# Reading a Nanobody Interface on an HTH-Domain Protein

## The starting design and how it sat

The target was an HTH domain-containing protein from Lachnospiraceae, possibly one domain of a longer chain. The binder was a nanobody, numbered sequentially along its chain rather than by an antibody scheme. Nothing here was measured: the structures, contacts and binding effects are all computational predictions.

Target sequence: MLGGITPKANKKERAKQLIYELAETNSVVKSEDIVNLAEEKGISKRTLENAKKELGIKGKRIGESWYWKLDEIVKP

Starting binder sequence: QVQLVESGGGLVQAGGSLRLSCAASGFTSRIAAAAWYRQAPGKEREWVAAIVGAGGSTKYADSVKGRFTISRDNAKNTVYLQMNSLKPEDTAVYYCYVYRRRDYWGQGTQVTVSA

Backbone model:
């Protein structure tokens, strides 16, 4: 456990890393797709929503679907 | 200044086809999402089709599935709507919508489908 990070201790950081990876190639991503991908990686919806809030990500409705706007987040 | 200009509308008989174009100018990077909406007289504007993200994921309203195809040309920042098997109920003003950091709307192009 190099760096002192454990799976429990870093749940939100894992969620933020997932979001950063998506933002590299997507300006918007469908909300349900992010939630499903996070669940596949063992990241709960609650943890994902906390990361969303910390990163200041806002939603946007396009057509009949909701999207996360990723084009304004800043990677460290 | 960002501008969206729709073209390709007109009068067509039922069963016919039209291709709408939406040229987006003034953007310095790829558009993130695009969509077509339409508004018939006396009705609220309704969503028709969307193309979203780098992979170009598409989605359609049930009333147009199988008949309409949305596409885009990223090099030209142009969005298209291929409309086949047109019906009189497709008669409306069609509006191009683009998202890149904020919302942009075109002025609309009239599509009239005669019986």
């Amino acid at each position: 456990m190099l760096g002192g990070i454990t799976p429990k201790a870093n749940k939100k950081e894992r969620a933020k890393q997932l979001i950063y990876e998506l933002a590299e190639t997507n300006s918007v991503v469908k909300s349900e797709d992010i939630v499903n991908l996070a669940e596949e990686k063992g990241i709960s919806k609650r943890t994902l929503e906390n990361a969303k809030k910390e990163l200041g990500i806002k939603g946007k409705r396009i057509g009949e679907s909701w999207y996360w706007k990723l084009d304004e987040i800043v990677k460290p | 200044q960002v501008q969206l200009v729709e073209s390709g509308g007109g009068l067509v008989q039922a069963g016919g086809s039209l291709r709408l174009s939406c040229a987006a100018s003034g953007f310095t990077s790829r558009i993130a999402a695009a969509a077509w909406y339409r508004q018939a007289p006396g009705k609220e504007r309704e969503w028709v089709a969307a193309i979203v993200g780098a992979g170009g994921s598409t989605k359609y309203a049930d009333s147009v599935k199988g008949r309409f195809t949305i596409s885009r040309d990223n090099a030209k920042n142009t969005v298209y709507l291929q409309m086949n098997s047109l019906k009189p109920e497709d008669t409306a003003v069609y509006y191009c919508y683009v998202y890149r950091r904020r919302d942009y709307w075109g002025q609309g192009t009239q599509v009239t489908v005669s019986a």

In the modelled complex, three CDR3 residues carried much of the binder's contact. Tyr99 lay against the target's Val28, Lys60 and Lys69, Asp103 formed a salt bridge with the target's Lys60, and Arg101 met the target's Asp71, partly through a backbone hydrogen bond. In CDR2, Val52 rested on the target's Tyr67, while Lys59 sat near the target's Lys30, a pairing of like charges. From the framework, Trp47 covered the target's Gly63 and Glu64, and the Tyr37 side chain hydrogen-bonded to the backbone of Gly63.

Each candidate below carried one or more replacements on the template, meaning the best design so far. A candidate predicted to be better became the next template, with all its replacements.

## A50Q, A54E and Y97P

Ala50 and Ala54 are in CDR2, Tyr97 in CDR3. Ala50 lightly contacted the target's Ile62, Tyr97 grazed the target's Lys60 and Ile62, and Ala54 had no steady partner.

According to the structural model, the three replacements together greatly decreased binding to the target. The template was kept. No reliable placement emerged, so new contacts cannot be described. Proline's rigidity and the loss of an aromatic ring at 97 may have contributed, but the set cannot be separated.

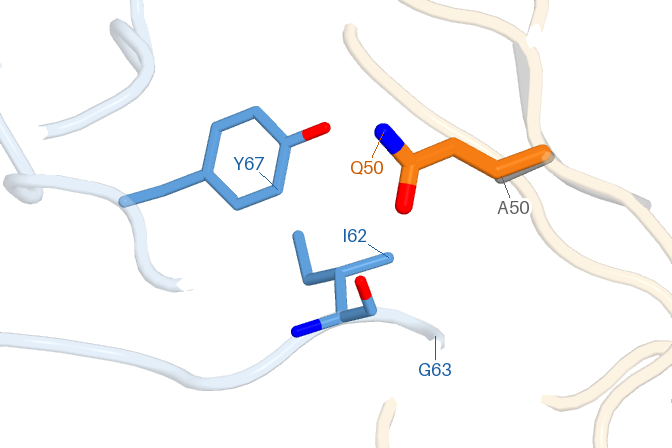
Close-up of A50Q, laid onto the earlier design's pose, with the old side chain in gray, the new one in orange and the target's Ile62, Gly63 and Tyr67 in blue. Dashes in these pictures mark polar contacts in a single prediction; the discussion ignores those that don't recur across predictions.

## V52S, Y97N and D103E

Val52 covered the target's Tyr67, Tyr97 brushed the target's Lys60 and Ile62, and Asp103 held its salt bridge with the target's Lys60.

The predicted interface was likely far worse than the template's, which therefore stood. The modelled pose was too uncertain to read. Two of the changes put polar groups where apolar or aromatic ones had been, a plausible cost beside Ile62 and Tyr67. D103E kept the negative charge but lengthened the side chain.

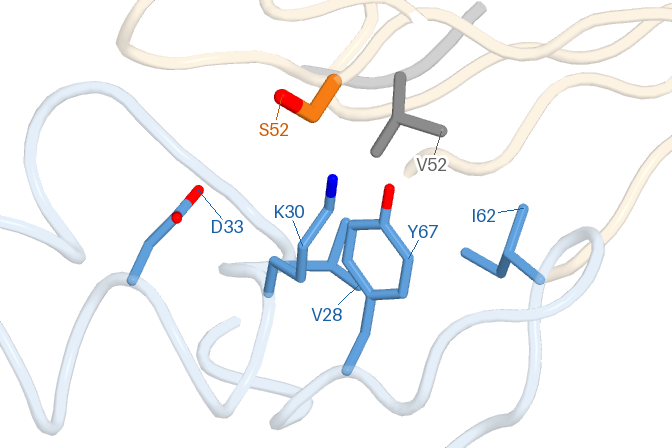
Close-up of V52S, with the target's Val28, Lys30, Asp33, Ile62 and Tyr67.

## K59F and R101Y

Lys59 in CDR2 faced the like-charged Lys30 of the target. Arg101 in CDR3 touched the target's Asp71 and also hydrogen-bonded to it through its own backbone.

Taken as a pair, K59F and R101Y appeared to be binding-neutral in the prediction, and the template was retained. Phe59 now lay against the target's Lys30, while Tyr101 kept the backbone hydrogen bond and touched both Asp71 and Glu72 of the target. Because that bond comes from the binder's backbone, it could survive the change of side chain, which may help explain the small effect.

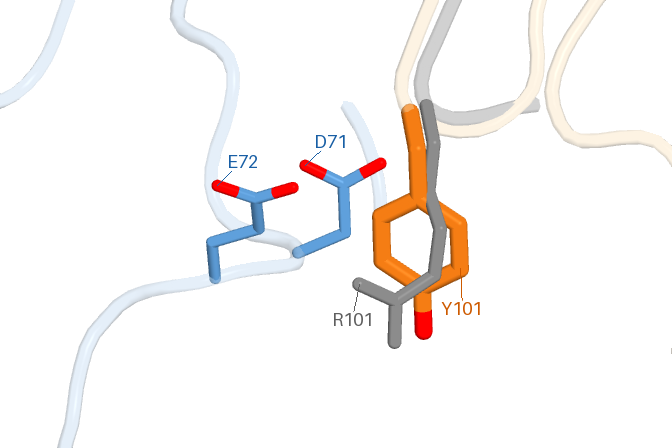
Close-up of R101Y, with the target's Asp71 and Glu72.

## Y97M and Y99H

Tyr97 made slight contact with the target's Lys60 and Ile62. Its neighbor Tyr99 lay against the target's Val28, Lys60 and Lys69.

According to the structural model, the pair decreased binding to the target, and the template did not change. The new contacts could not be placed with confidence. Losing two tyrosines removed aromatic surface from this patch, though which loss mattered more is unknown.

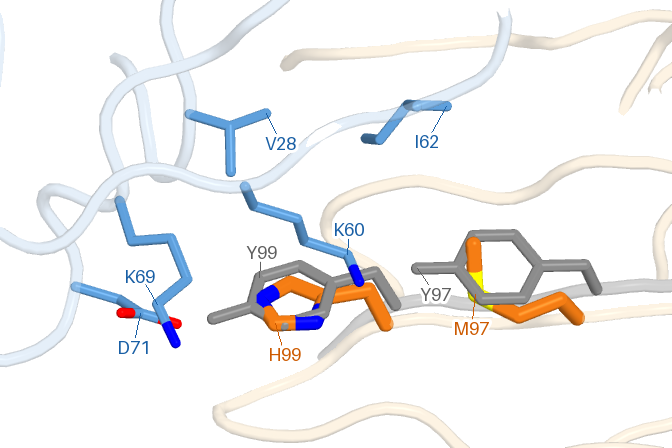
Close-up of Y99H and Y97M, with the target's Val28, Lys60, Ile62, Lys69 and Asp71.

## I31S and R100Y

Ile31 in CDR1 had no steady partner on the target. Arg100 in CDR3 only skimmed the target's Asp71.

The predicted interface was likely better than the template's, so both replacements were carried forward. Ser31 formed a backbone-to-backbone hydrogen bond with the target's Ser27, and Tyr100 lightly touched Ser27 and Asp71. Ala54 also gained a backbone hydrogen bond to the target's Asn26. A small polar residue may suit this polar loop better than isoleucine, but R100Y shares any credit.

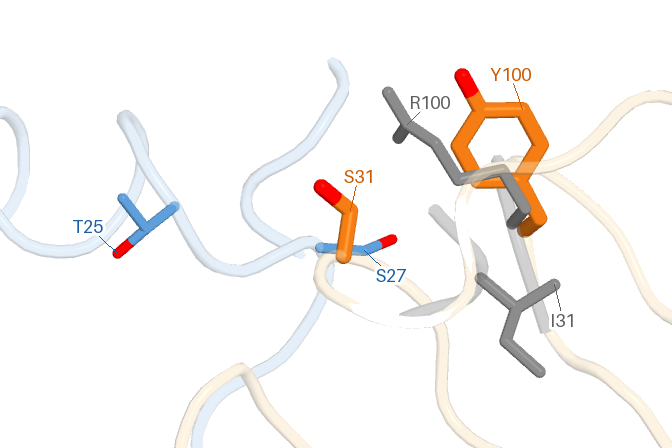
Close-up of I31S and R100Y, with the old binder laid onto the new pose and the target's Thr25 and Ser27 shown.

## A54L and Y99D

Ala54 now had its backbone hydrogen bond to the target's Asn26. Tyr99 still covered the target's Val28, Lys60 and Lys69.

Taken together, A54L and Y99D appeared to disfavor binding strongly in the prediction, leaving the template in place. No trustworthy pose showed where the new side chains went. Aspartate might have been expected to attract the two lysines, but any such gain evidently did not offset the pair's other costs, perhaps including the lost aromatic surface.

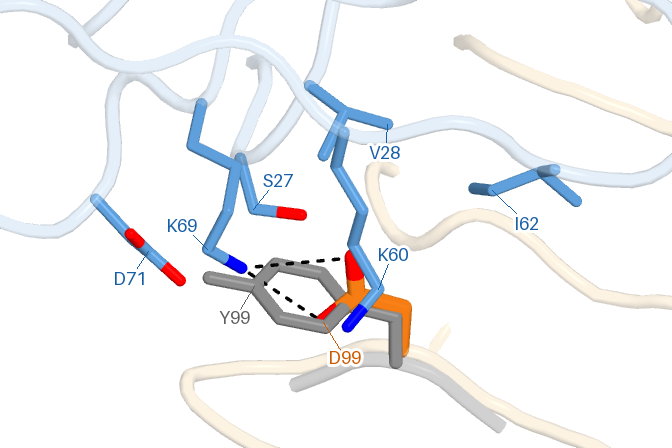
Close-up of Y99D, with the target's Ser27, Val28, Lys60, Ile62, Lys69 and Asp71.

## A50F, Y97V and Y99M

Ala50 touched the target's Ile62 lightly, and Tyr97 now rested more firmly on that same residue. Tyr99 kept its place on the target's Val28, Lys60 and Lys69.

According to the structural model, this set greatly decreased binding to the target, and the template remained. The new arrangement was not resolved. All three side chains were hydrophobic, so greasiness alone probably does not replace what the tyrosines provide.

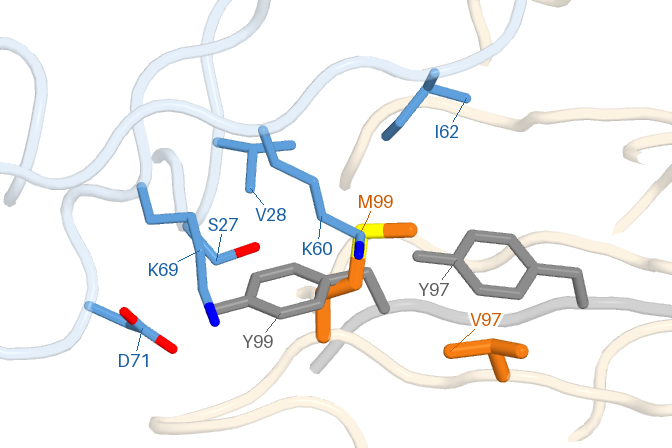
Close-up of Y99M and Y97V, with the target's Ser27, Val28, Lys60, Ile62, Lys69 and Asp71.

## V52A, G56S and R101G

Val52 covered the target's Tyr67, Gly56 in CDR2 had no steady contact, and Arg101 met the target's Asp71 through side chain and backbone.

The predicted interface was likely better than the template's, and all three replacements were adopted. Ala52 made only light contact with the target's Lys30, Asp33 and Tyr67, Ser56 touched nothing steadily, and Gly101 kept the backbone hydrogen bond to Asp71. Elsewhere, Arg30 reached the target's Thr25 and the backbone of Asn26, and Ala33 settled on Tyr67. Smaller side chains may have allowed a closer fit, though no single change can be credited.

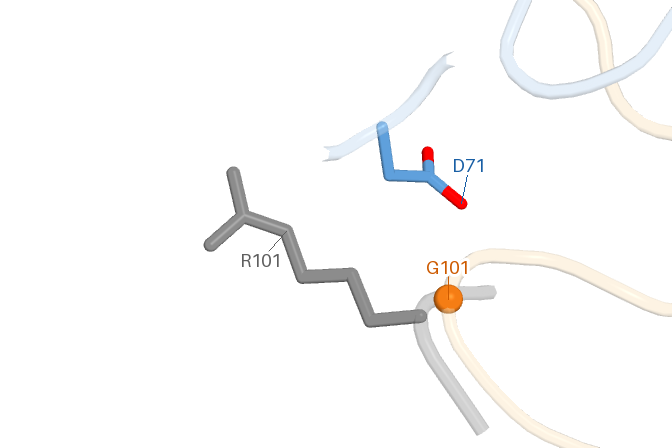
Close-up of R101G, with the target's Asp71.

## A54G and D103P

Ala54 offered a backbone hydrogen bond to the target's Asn26, and Asp103 paired with the target's Lys60.

Taken as a pair, A54G and D103P appeared to disfavor binding strongly in the prediction. The template was unchanged. The pose was unreliable, but proline has no charge with which to hold Lys60, a likely part of the loss.

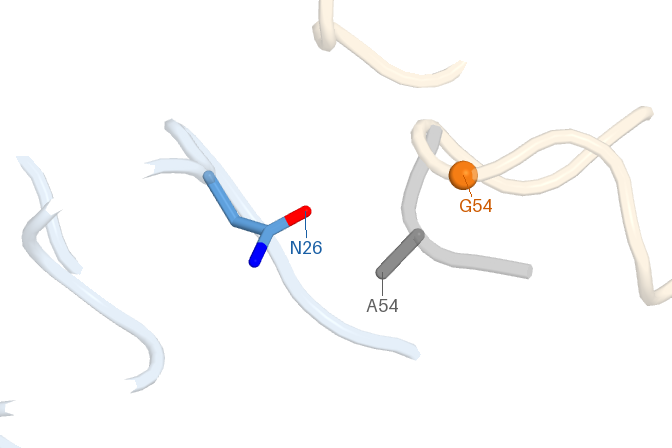
Close-up of A54G, laid onto the earlier design's pose, with the target's Asn26.

## A33V and S57R

Ala33 in CDR1 rested on the target's Tyr67. Ser57 in CDR2 hydrogen-bonded to the target's Lys30 and Asp33.

According to the structural model, the two replacements greatly decreased binding to the target, so neither was kept. Yet Val33 reached the target's Val28, Ile62 and Tyr67, and Arg57 formed a salt bridge with Asp33. Meanwhile, Arg30 lost its contact with Thr25 and its salt bridge with Asp71, and Ser31 lost a backbone bond to Thr25. The local gains may have cost more at CDR1 than they returned.

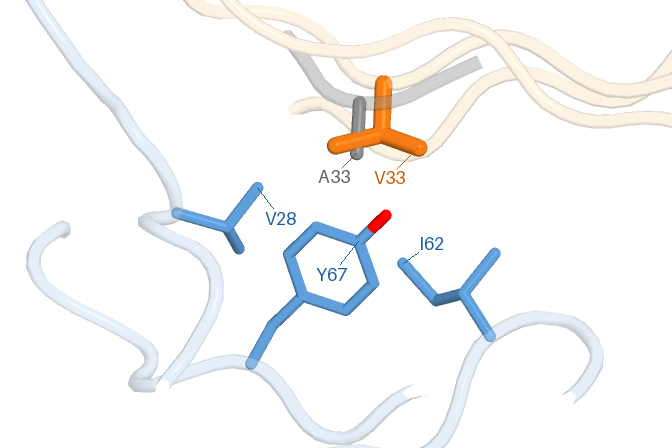
Close-up of A33V, with the target's Val28, Ile62 and Tyr67.

## S31L, S57N and T58R

Ser31 held backbone-to-backbone hydrogen bonds with the target's Thr25 and Ser27. Ser57 bonded to Lys30 and Asp33 of the target, and Thr58 in CDR2 lay at the edge of Lys30.

The predicted interface was likely far worse than the template's, which was kept. No dependable contacts could be assigned. Bulky leucine in a polar loop and arginine beside a lysine are both plausible liabilities.

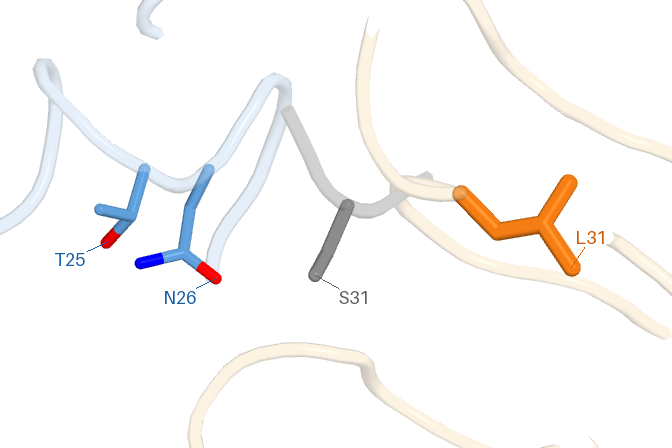
Close-up of S31L, laid onto the earlier design's pose, with the target's Thr25 and Asn26.

## S29N, I51Y and Y100A

Ser29 in CDR1 lightly met the target's Thr25, Ile51 in CDR2 skimmed Tyr67, and Tyr100 lay against Ser27.

Taken together, the three replacements appeared to disfavor binding in the prediction, and the template stood. Asn29 and Tyr51 had no steady contact, while Ala100 kept only a slight touch on Ser27. Ala52 moved onto Tyr67, but Ala33 left it, and Arg30 lost its salt bridge with Asp71. The lost contacts plausibly outweighed those gained.

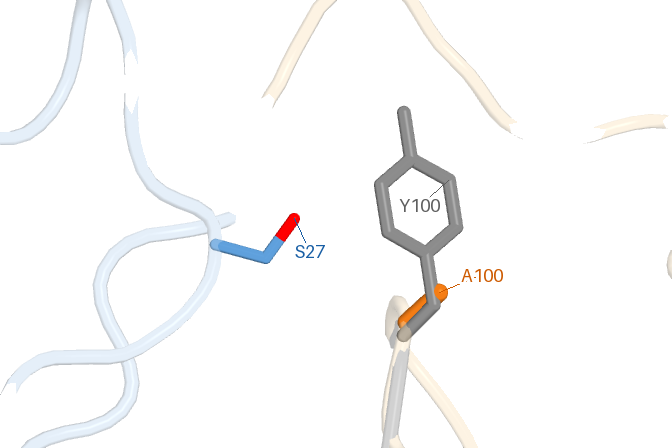
Close-up of Y100A, with the target's Ser27.

## A33P and A52L

Ala33 rested on the target's Tyr67. Ala52 lightly touched the target's Lys30, Asp33 and Tyr67.

According to the structural model, the pair greatly decreased binding to the target, and the template was retained. The pose gave no firm contacts. Proline's rigidity or leucine's added bulk could have disturbed the fit around Tyr67.

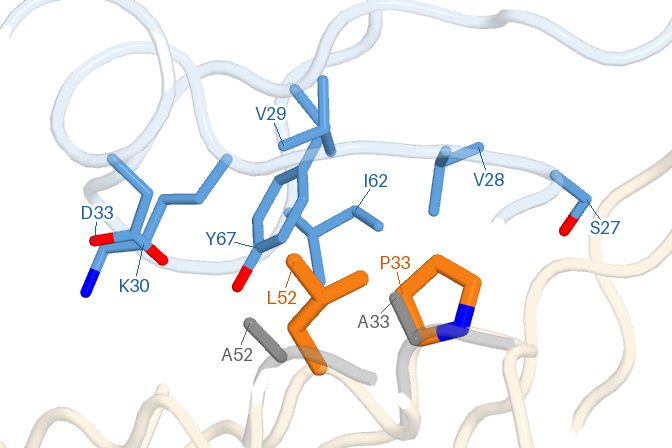
Close-up of A33P and A52L, with the target's Ser27, Val28, Val29, Lys30, Asp33, Ile62 and Tyr67.

## S31N and A54G

Ser31 made its backbone bonds with the target's Thr25 and Ser27, and Ala54 made one to Asn26.

The predicted interface was likely better than the template's, and both replacements went forward. Asn31 preserved the backbone bonds and added contact with Asn26, whereas Gly54 had no steady contact. The polar side chain at 31 may have compensated for the bond lost at 54. Since A54G was tolerated here, suspicion for its earlier failure shifts toward D103P.

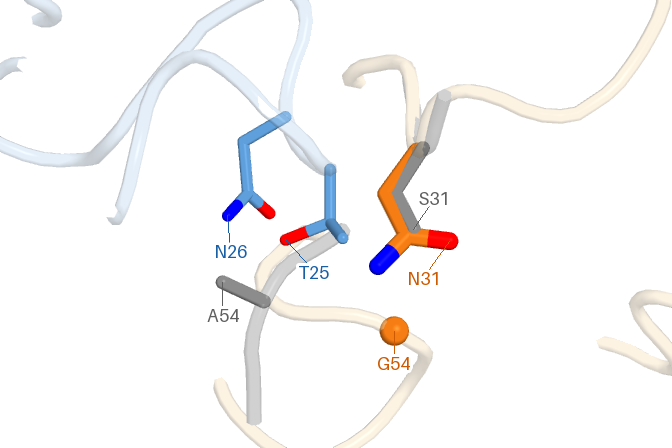
Close-up of S31N and A54G, with the target's Thr25 and Asn26.

## N31S, T58Y and Y100T

Asn31 bonded to the target's Thr25 and Ser27 and touched Asn26. Thr58 grazed Lys30, and Tyr100 lay on Ser27.

Taken together, N31S, T58Y and Y100T appeared to favor binding in the prediction, and they joined the template. Ser31 kept its backbone bonds and added another to Ser27. Tyr58 still only grazed Lys30, while Thr100 lightly touched Ser27, Val28 and Asp71. Arg30 gained contacts with Glu24 and Ser27 and a side-chain hydrogen bond to the backbone of Asp71. Tyr37 and Gly101 lost their hydrogen bonds, and Tyr99 left Lys69. The stronger role of Arg30 may explain part of the gain.

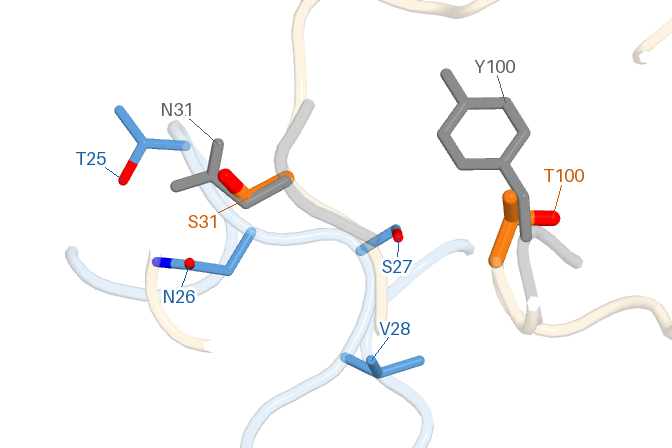
Close-up of N31S and Y100T, with the target's Thr25, Asn26, Ser27 and Val28.

## S57R and Y99R

Ser57 hydrogen-bonded to the target's Lys30 and Asp33. Tyr99 now covered the target's Val28, Lys60 and Ile62.

According to the structural model, this pair greatly decreased binding to the target, and the template was unchanged. No reliable pose was available. Placing arginine at 99 near Lys60 likely introduced repulsion as well as removing an aromatic ring.

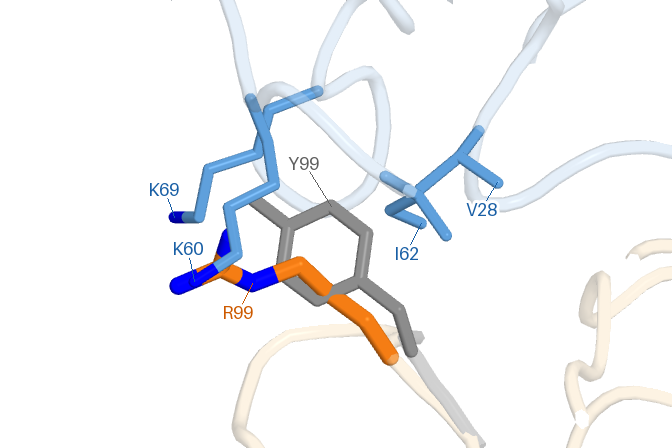
Close-up of Y99R, laid onto the earlier design's pose, with the target's Val28, Lys60, Ile62 and Lys69.

## R30S and T100E

Arg30's side chain hydrogen-bonded to the backbone of the target's Ala23 and Asp71 and lay along Glu24, Thr25, Asn26, Ser27 and Asp71. Thr100 lightly touched Ser27, Val28 and Asp71.

The predicted interface was likely far worse than the template's, so neither replacement was kept. Ser30 retained only a slight touch on Thr25, and Glu100 had no steady contact. Ser31 lost its backbone bond to Thr25, Ala33 left Tyr67, and Lys59 left Glu64. The loss of Arg30's long, charged side chain is a likely contributor, though T100E may have added repulsion near Asp71.

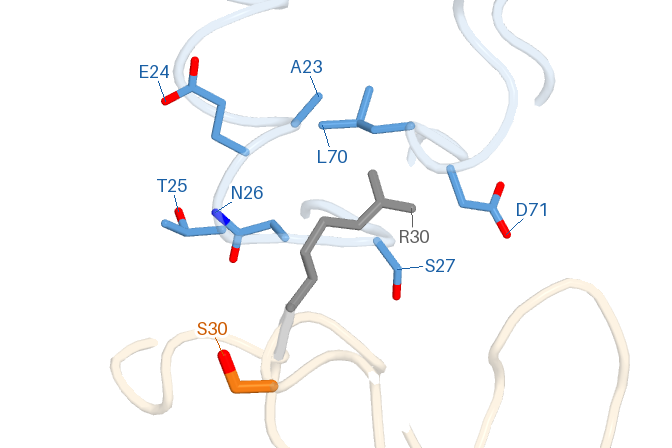
Close-up of R30S, with the target's Ala23, Glu24, Thr25, Asn26, Ser27, Leu70 and Asp71.

## The best design

The best design was the template formed by N31S, T58Y and Y100T. Relative to the start, it carried I31S, V52A, A54G, G56S, T58Y, R100T and R101G. Its binding was predicted to be far better than the starting design's, with a confidently modelled interface.

Final binder sequence: QVQLVESGGGLVQAGGSLRLSCAASGFTSRSAAAAWYRQAPGKEREWVAAIAGGGSSYKYADSVKGRFTISRDNAKNTVYLQMNSLKPEDTAVYYCYVYTGRDYWGQGTQVTVSA

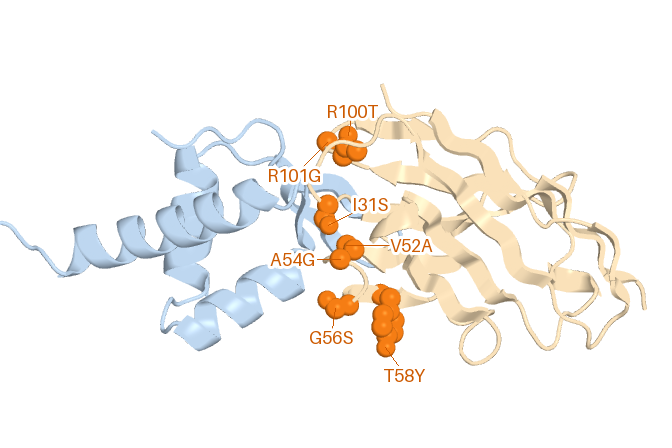
The whole final complex, with the target in pale blue, the binder in pale orange and the side chains that differ from the start as orange spheres.

## What this target wants from a binder

The predictions favor a polar, close-fitting CDR1 against the target's loop at Asn26 and Ser27. Arginine at 30 suits the nearby backbone and acidic residues. At 31, serine and asparagine both appeared in improved designs, while leucine came with a large loss. Alanine at 33 fits against Tyr67; neither valine nor proline did well there, though each was tested alongside another change.

In CDR2, the predictions favor small residues at 52 and 54 and serine at 57, where it bonds to Lys30 and Asp33. Arginine and asparagine at 57 appeared only in much weaker candidates. Lysine at 59 ended in a salt bridge with Glu64, although phenylalanine was neutral in an earlier setting.

In CDR3, the predictions favor tyrosine at 97 and 99, against Ile62, Val28 and Lys60. Every substitute tried at either position came with a loss, always in company. Aspartate at 103 pairs with Lys60, and neither glutamate nor proline proved a successful stand-in. Position 101 tolerates change, including glycine, and threonine served at 100.

What to avoid is extra bulk near Tyr67, added positive charge near Lys30 or Lys60, and the loss of the CDR3 tyrosines. Because the replacements were always tested in groups, these remain leads for single-change tests, not settled rules.